Interviewer: A histidine sits just after a run of four glycines in a loop of our target, a DHH family phosphoesterase from Corynebacterium. The target sequence is: MGADIQQINHNLFDAYSLDDMRLIGQVLAALRTEQSTHKSTRSNANIVIACVHHWMIEGHSRDAVESIADYVRGLYGVDLAVVLKEYSPETWTISLRSDSWDVVAVARKCGGGGHVHAAGMTLHGTEQEIIGSIMAAVAAAAETAKL

The starting minibinder, 78 residues long, is: MKFKFVLASEKAAELYKNSKIKDNKLVKEFKKKDGNYEIIFESEDEPDDELEDVENMIAWDFRDFLEKGEAVIEYIED

A model of the two together, with the target as the first chain:
Amino acid sequence: MGADIQQINHNLFDAYSLDDMRLIGQVLAALRTEQSTHKSTRSNANIVIACVHHWMIEGHSRDAVESIADYVRGLYGVDLAVVLKEYSPETWTISLRSDSWDVVAVARKCGGGGHVHAAGMTLHGTEQEIIGSIMAAVAAAAETAKL
Amino acid sequence: MKFKFVLASEKAAELYKNSKIKDNKLVKEFKKKDGNYEIIFESEDEPDDELEDVENMIAWDFRDFLEKGEAVIEYIED
Repeated sequence: MGADIQQINHNLFDAYSLDDMRLIGQVLAALRTEQSTHKSTRSNANIVIACVHHWMIEGHSRDAVESIADYVRGLYGVDLAVVLKEYSPETWTISLRSDSWDVVAVARKCGGGGHVHAAGMTLHGTEQEIIGSIMAAVAAAAETAKL
Repeated sequence: MKFKFVLASEKAAELYKNSKIKDNKLVKEFKKKDGNYEIIFESEDEPDDELEDVENMIAWDFRDFLEKGEAVIEYIED
């Protein structure tokens, strides 16, 4: 039972490059929150948004970019976790996750689909336009009591 | 959950034919319609981590075609 065996397994299965780790750290450090502003529900919802821009992706593994969603899903006290991935300019693959909300109701208002706690969509536009569309969909879903 | 992947150019179809995505176990249908290839990906599992993984693989590998509209992901009511 030498250290060589443990070292070989570590090198094969557990390595992110330093640059991949820096990408993950950069995105997580820039996490932002949005609040529901819909007065008719009188609820304040905590929505966390992770954004990965297309220029951040160059030179990185798909696995590193996709791991960001796992970290965001682990956040305590979040009603809706949103991960925006801009794989090409102004083309976004978007993940919605919640333990407590019907996120497919939100996704369907944006042309997406999924299941009650995990949904996705593809949207085109600037980051600001994409976030605006998602927040409008959240507000609309809240009016129908589907959140 | 399921989605439809549409390949609307010969270059996009060739990339798909040469990819490991065509061999994914979640492929349920493959057909040609109106000059396009259409593939249905479906998972019955909850949560659909494997379906999300293949969707992200498609979004990554076909990003240039998706930007140009030569490939499309359409979400289907489950």

How does the binder meet that histidine, H115?

Designer: Through its M1 and loop residue D48. Its second helix lies across the target's strands and a neighboring helix, while its fourth strand reaches the glycines. These structures are predictions, and every verdict on binding is computed from them rather than measured. Each design is built on the best so far, the incumbent, and compared with it.

Interviewer: What does D48Q do?

Designer: The binder's D48 rests against target H115. The substitution is predicted to be harmless, though no improvement. Glutamine keeps the contact, which suggests it needs no negative charge.

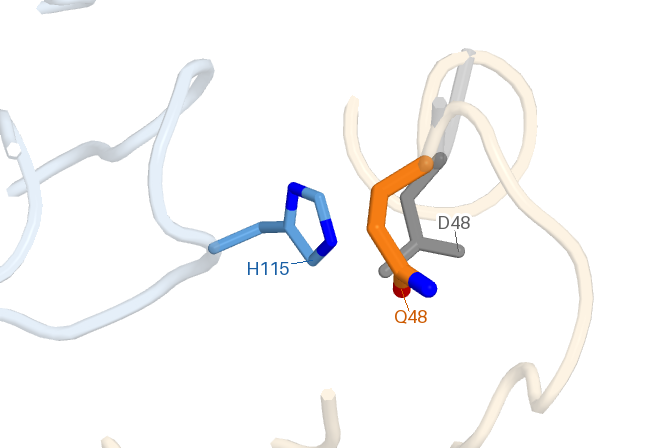
D48Q beside target H115, with the old side chain in gray, the new one in orange and target residues in blue. The close-ups each come from a single predicted structure, whose polar contacts are dashed; the text counts only contacts that most of the models share.

Interviewer: And M57E, in the second helix?

Designer: M57 lies against target R62. The prediction comes out level. Glutamate still touches that arginine but forms no salt bridge, so the opposite charge apparently adds little here.

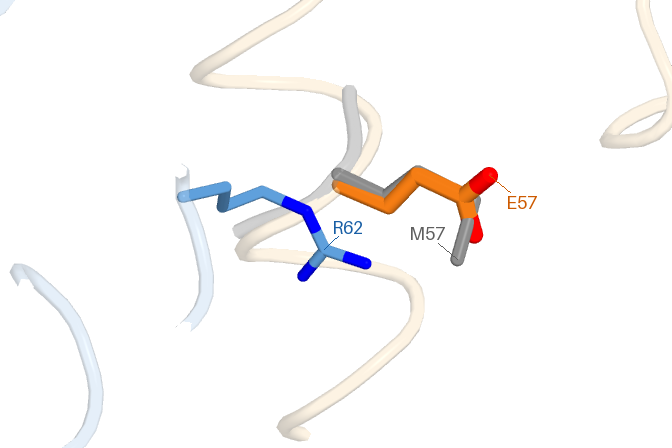
M57E with target R62.

Interviewer: What about Y75L, in the fourth strand?

Designer: Y75 covers target G112, G113, G120 and M121 and hydrogen-bonds to T122. This design is predicted to bind much more weakly, and it cannot be placed reliably on the target. Glycines leave backbone exposed, which a flat ring probably covers better than a branched leucine.

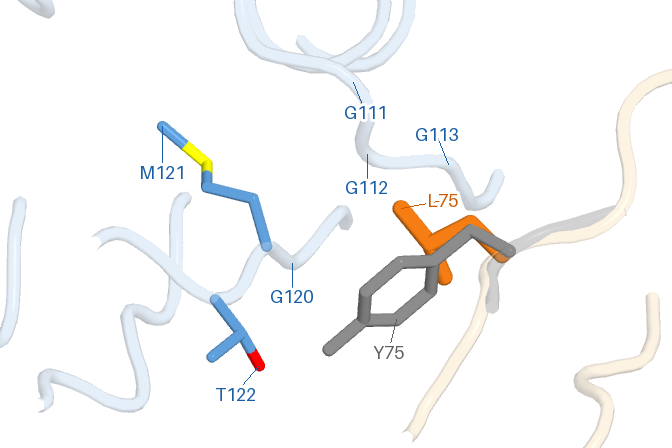
Y75L laid onto the earlier pose, with target G111 to G113 and G120 to T122.

Interviewer: How does E55G fare?

Designer: E55, in the second helix, only grazes target T93. Glycine comes out behind in the prediction, with an uncertain binding arrangement. So faint a contact hardly explains that; glycine's flexibility may instead unsettle the helix.

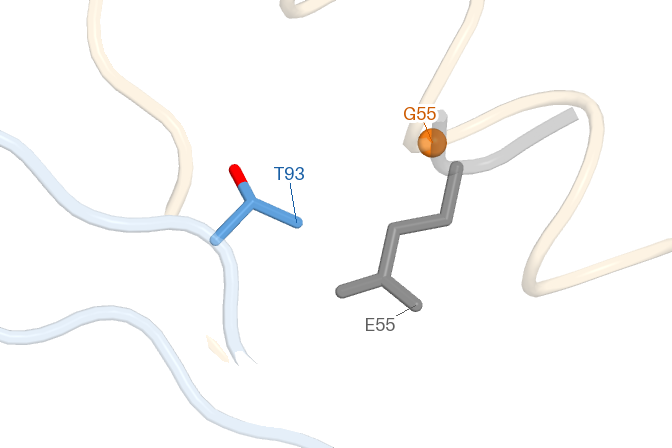
E55G near target T93.

Interviewer: And E55Q at the same position?

Designer: It replaces the same glutamate at the edge of target T93, and predicted binding is essentially unchanged. Glutamine finds no lasting partner, and the binder's Y75 loses its hydrogen bond to target T122 at no evident cost. Glutamine suits a helix, which fits the idea that glycine's problem is structural.

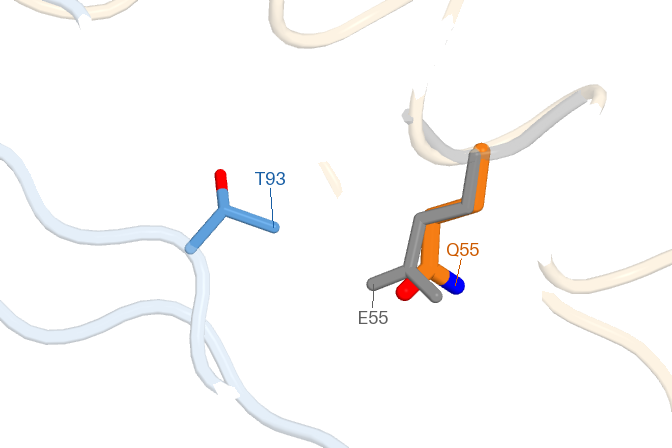
E55Q near target T93.

Interviewer: What happens with D48L+R63W?

Designer: D48 touches target H115. R63, in the second helix, leans on target Y87 and hydrogen-bonds to S88 through backbone. The pair is predicted to be very harmful, leaving no dependable model of the complex. Tryptophan may be too bulky beside that target strand, but leucine could share the blame.

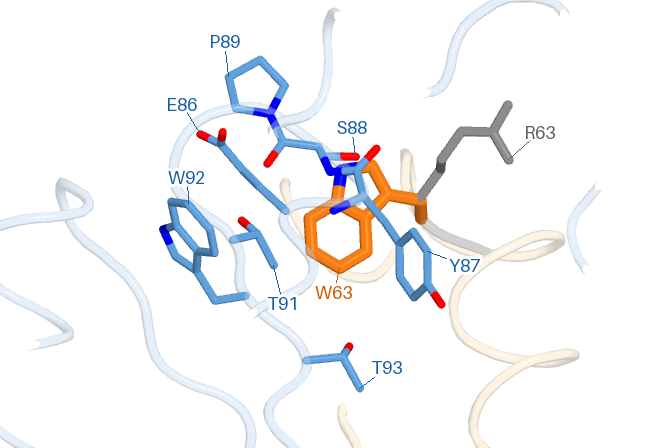
R63W laid onto the earlier pose, with target E86 to P89 and T91 to T93.

Interviewer: What does D48R do?

Designer: It reverses the charge of the aspartate beside target H115. The design ties with the incumbent in the prediction. Arginine contacts target A118 instead, so this loop position seems to accommodate quite different polar side chains.

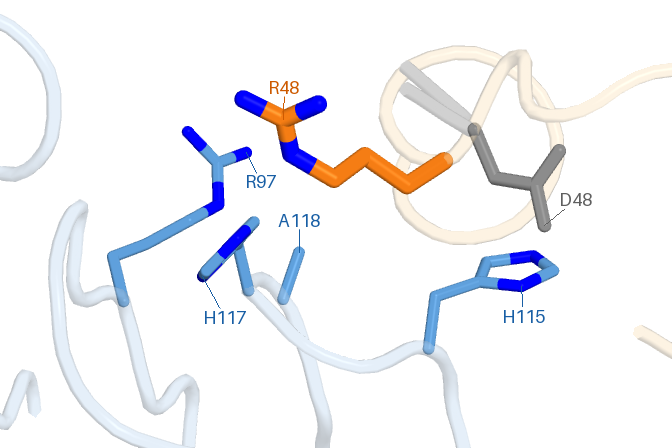
D48R with target R97, H115, H117 and A118.

Interviewer: And E67L?

Designer: E67, in the second helix, sits against target S88. With leucine the design is predicted to bind more weakly, and its placement becomes doubtful. A hydrocarbon side chain is plausibly a poor neighbor for a serine hydroxyl.

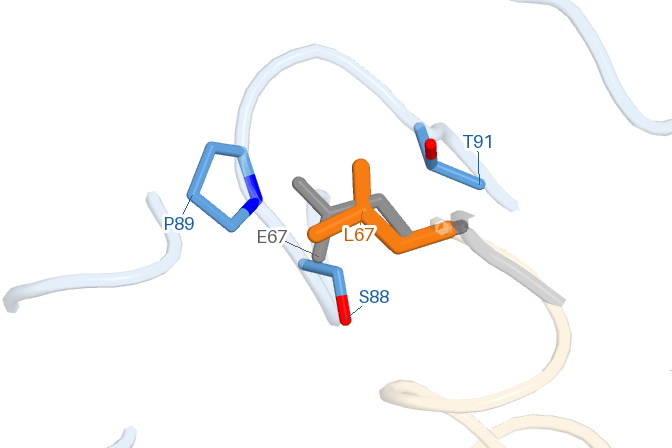
E67L with target S88, P89 and T91.

Interviewer: How about E46K+R63Y?

Designer: The binder's loop residue E46 just brushes target H115, while R63 meets target Y87 and S88. This design falls far behind in the prediction and settles into no trustworthy position. Both designs with an aromatic residue at 63 fare badly, which casts suspicion on the ring, but neither tests it alone.

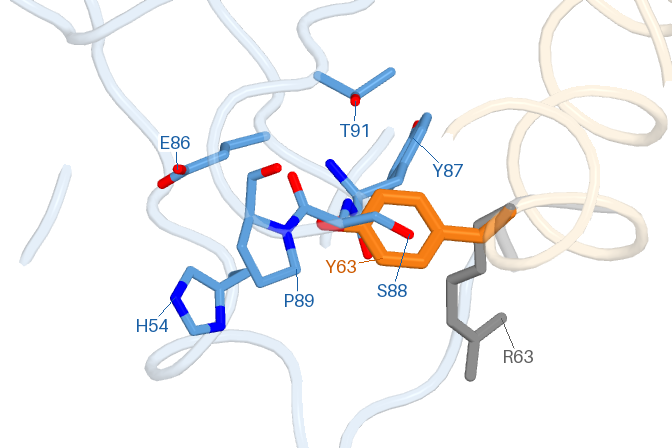
R63Y laid onto the earlier pose, with target H54, E86 to P89 and T91.

Interviewer: What comes of N56E+Y75Q?

Designer: N56, in the second helix, touches target E66 and hydrogen-bonds to K85. Y75 spans the target's glycine patch, M121 and T122. Much weaker binding is predicted, and the model is too uncertain to show new contacts. Losing the tyrosine could be enough, judging from Y75L, so this says little about glutamate at 56.

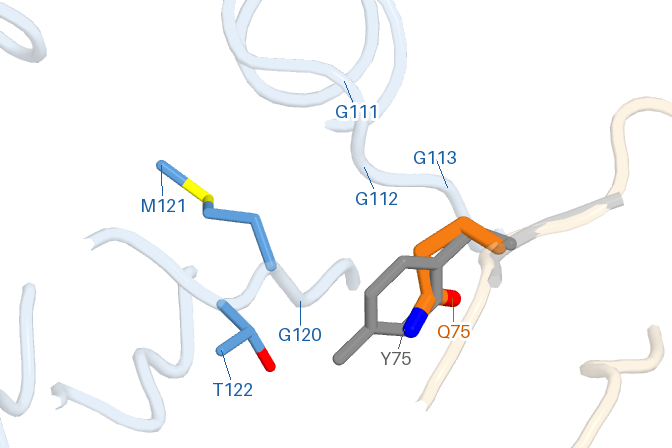
Y75Q laid onto the earlier pose, with target G111 to G113 and G120 to T122.

Interviewer: And N56D by itself?

Designer: Again the starting point is the asparagine next to target E66 and K85. The design is predicted to bind much more tightly and becomes the incumbent. Aspartate forms salt bridges with target R62 and K85, and both touches and hydrogen-bonds to Y87. It has nearly the shape of asparagine, so the charge probably makes the difference, with attraction to the basic residues outweighing repulsion from target E66.

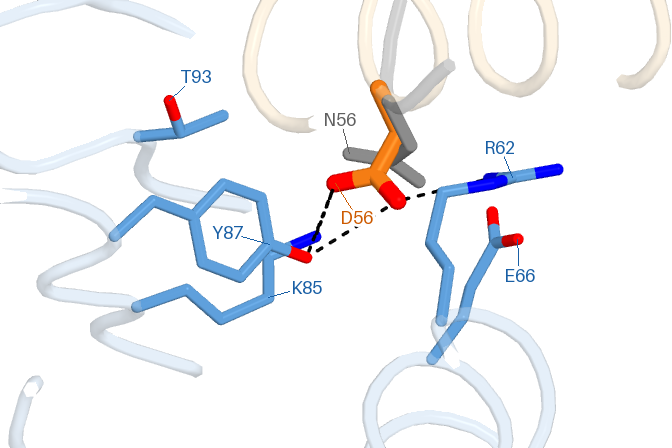
N56D with target R62, E66, K85, Y87 and T93.

Interviewer: What does E55H+D64E do on that background?

Designer: In the incumbent, neither of these helix residues keeps a steady hold on the target. The pair comes out far ahead in the prediction and is carried forward with D56. H55 rests on target M121 and hydrogen-bonds to T122, while E64 only skims target S88.

Elsewhere, the binder's D48 gains a hydrogen bond to the backbone of target H117, and its E52 reaches target A119. Its M1 lets go of target H115, and its Y75 leaves target G120 and M121. Histidine's polar ring looks the likelier contributor, since it can both cover a surface and hydrogen-bond, but neither substitution is tested separately.

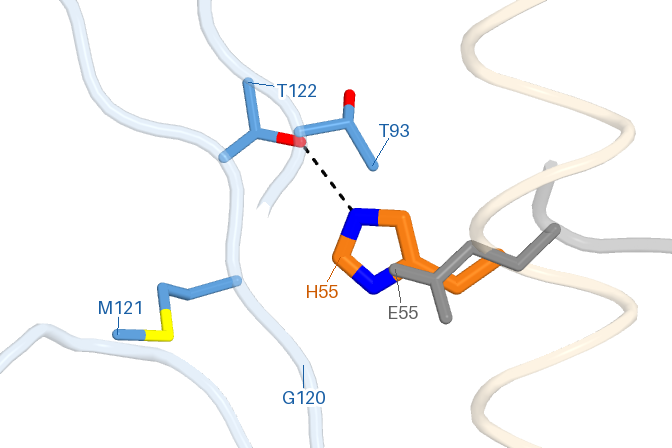
E55H with target T93, G120, M121 and T122.

Interviewer: What about D56E?

Designer: D56 pairs with target R62 and K85 and bonds to Y87, close to E66. Lengthening it is predicted to be harmful. Glutamate keeps the K85 salt bridge and Y87 hydrogen bond but misses R62. The binder gains some contact with target H115, P89 and M121, yet its D48 and E52 lose hydrogen bonds. The extra carbon probably puts the charge in a poorer spot and nudges the helix.

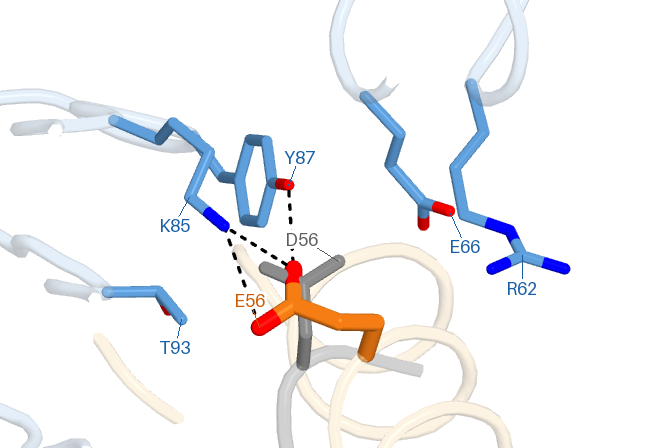
D56E with target R62, E66, K85, Y87 and T93.

Interviewer: How does A59M fare?

Designer: A59, in the second helix, nestles against target Y87 and T93. Methionine is predicted to weaken binding greatly, and no convincing complex emerges. There is probably room for little more than a methyl group where the helix comes so close to the target's strands.

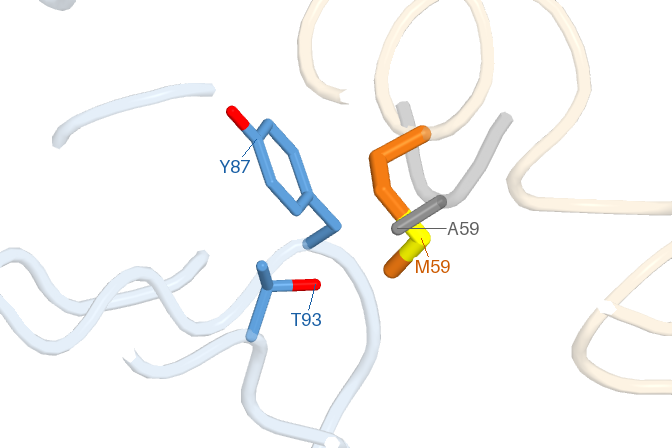
A59M with target Y87 and T93.

Interviewer: And Y75N?

Designer: In the incumbent, Y75 lies over target G112 and G113. Asparagine puts the design far behind in the prediction. It touches target G111 and G112 and makes backbone hydrogen bonds with G111 and T122, but the whole binder shifts. Its E52 loses target S95 and R97, and its D48 loses the bond to target H117. As with leucine, the missing ring seems to matter, perhaps because it keeps the binder seated.

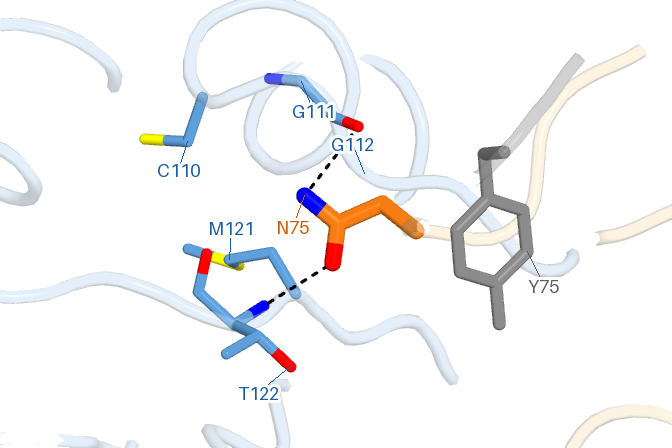
Y75N with the old binder laid onto the new pose, showing target C110 to G112, M121 and T122.

Interviewer: What does D56N do now that H55 and E64 are present?

Designer: It replaces the aspartate linking target R62, K85 and Y87. The reversion is predicted to be very harmful. Asparagine touches and hydrogen-bonds to target E66, but the salt bridges are gone, as are binder contacts with target H117 and A119. That supports the case for a negative charge here, even beside an acidic target residue.

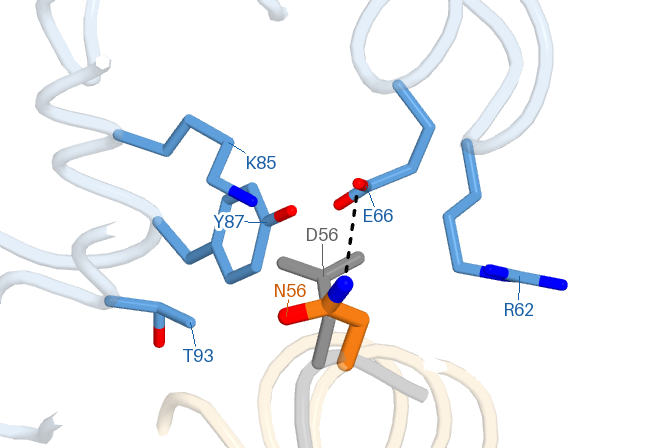
D56N with target R62, E66, K85, Y87 and T93.

Interviewer: And E52S+D56N?

Designer: E52, in the second helix, forms a salt bridge with target R97, hydrogen-bonds to S95 and touches A119. D56 holds target R62, K85 and Y87. This design is predicted to bind far more weakly. Serine keeps no regular contact, and asparagine lies against target E66 with a hydrogen bond to K85. Since D56N alone already brings a large predicted loss, the cost of E52S is unclear.

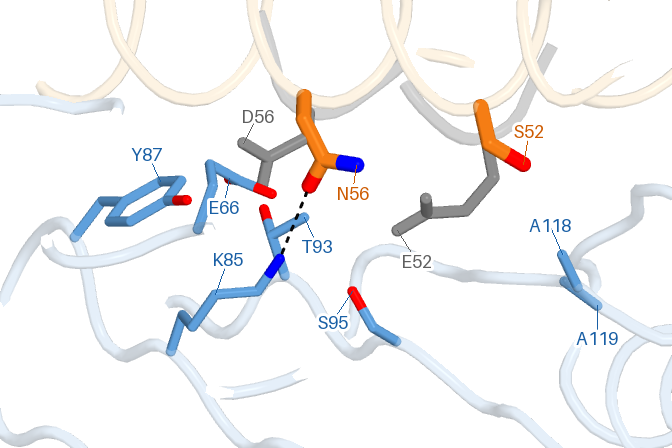
E52S+D56N with target E66, K85, Y87, T93, S95, A118 and A119.

Interviewer: Which design is best overall?

Designer: The one carrying E55H+N56D+D64E. It is predicted to bind much more tightly than the start, with a confidently modelled interface. Its sequence is: MKFKFVLASEKAAELYKNSKIKDNKLVKEFKKKDGNYEIIFESEDEPDDELEDVHDMIAWDFREFLEKGEAVIEYIED

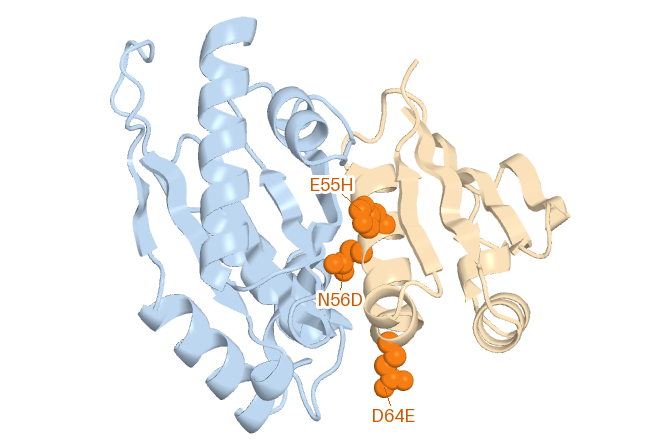
The final complex, with the target in pale blue, the binder in pale orange and side chains that differ from the start as orange spheres.

Interviewer: So what does this target want from a binder?

Designer: The predictions favor a helix with a short acidic side chain at 56, reaching target R62, K85 and Y87. Aspartate does better there than the longer glutamate or neutral asparagine. They also favor a small residue at 59 against target Y87 and T93, tyrosine at 75 over the glycine loop, and glutamate over leucine at 67 beside target S88. Histidine at 55, facing target M121 and T122, is favored in combination with E64.

The binder's E52 pairs with target R97, and its W60 lies among target I57, H60, S61, R62 and Y87. Both look worth keeping, though neither is changed alone. Position 48 accepts glutamine or arginine, and 57 accepts glutamate, without predicted gain. The predictions argue against glycine at 55, bulk at 59, losing the ring at 75 and, less certainly, an aromatic residue in place of the binder's R63.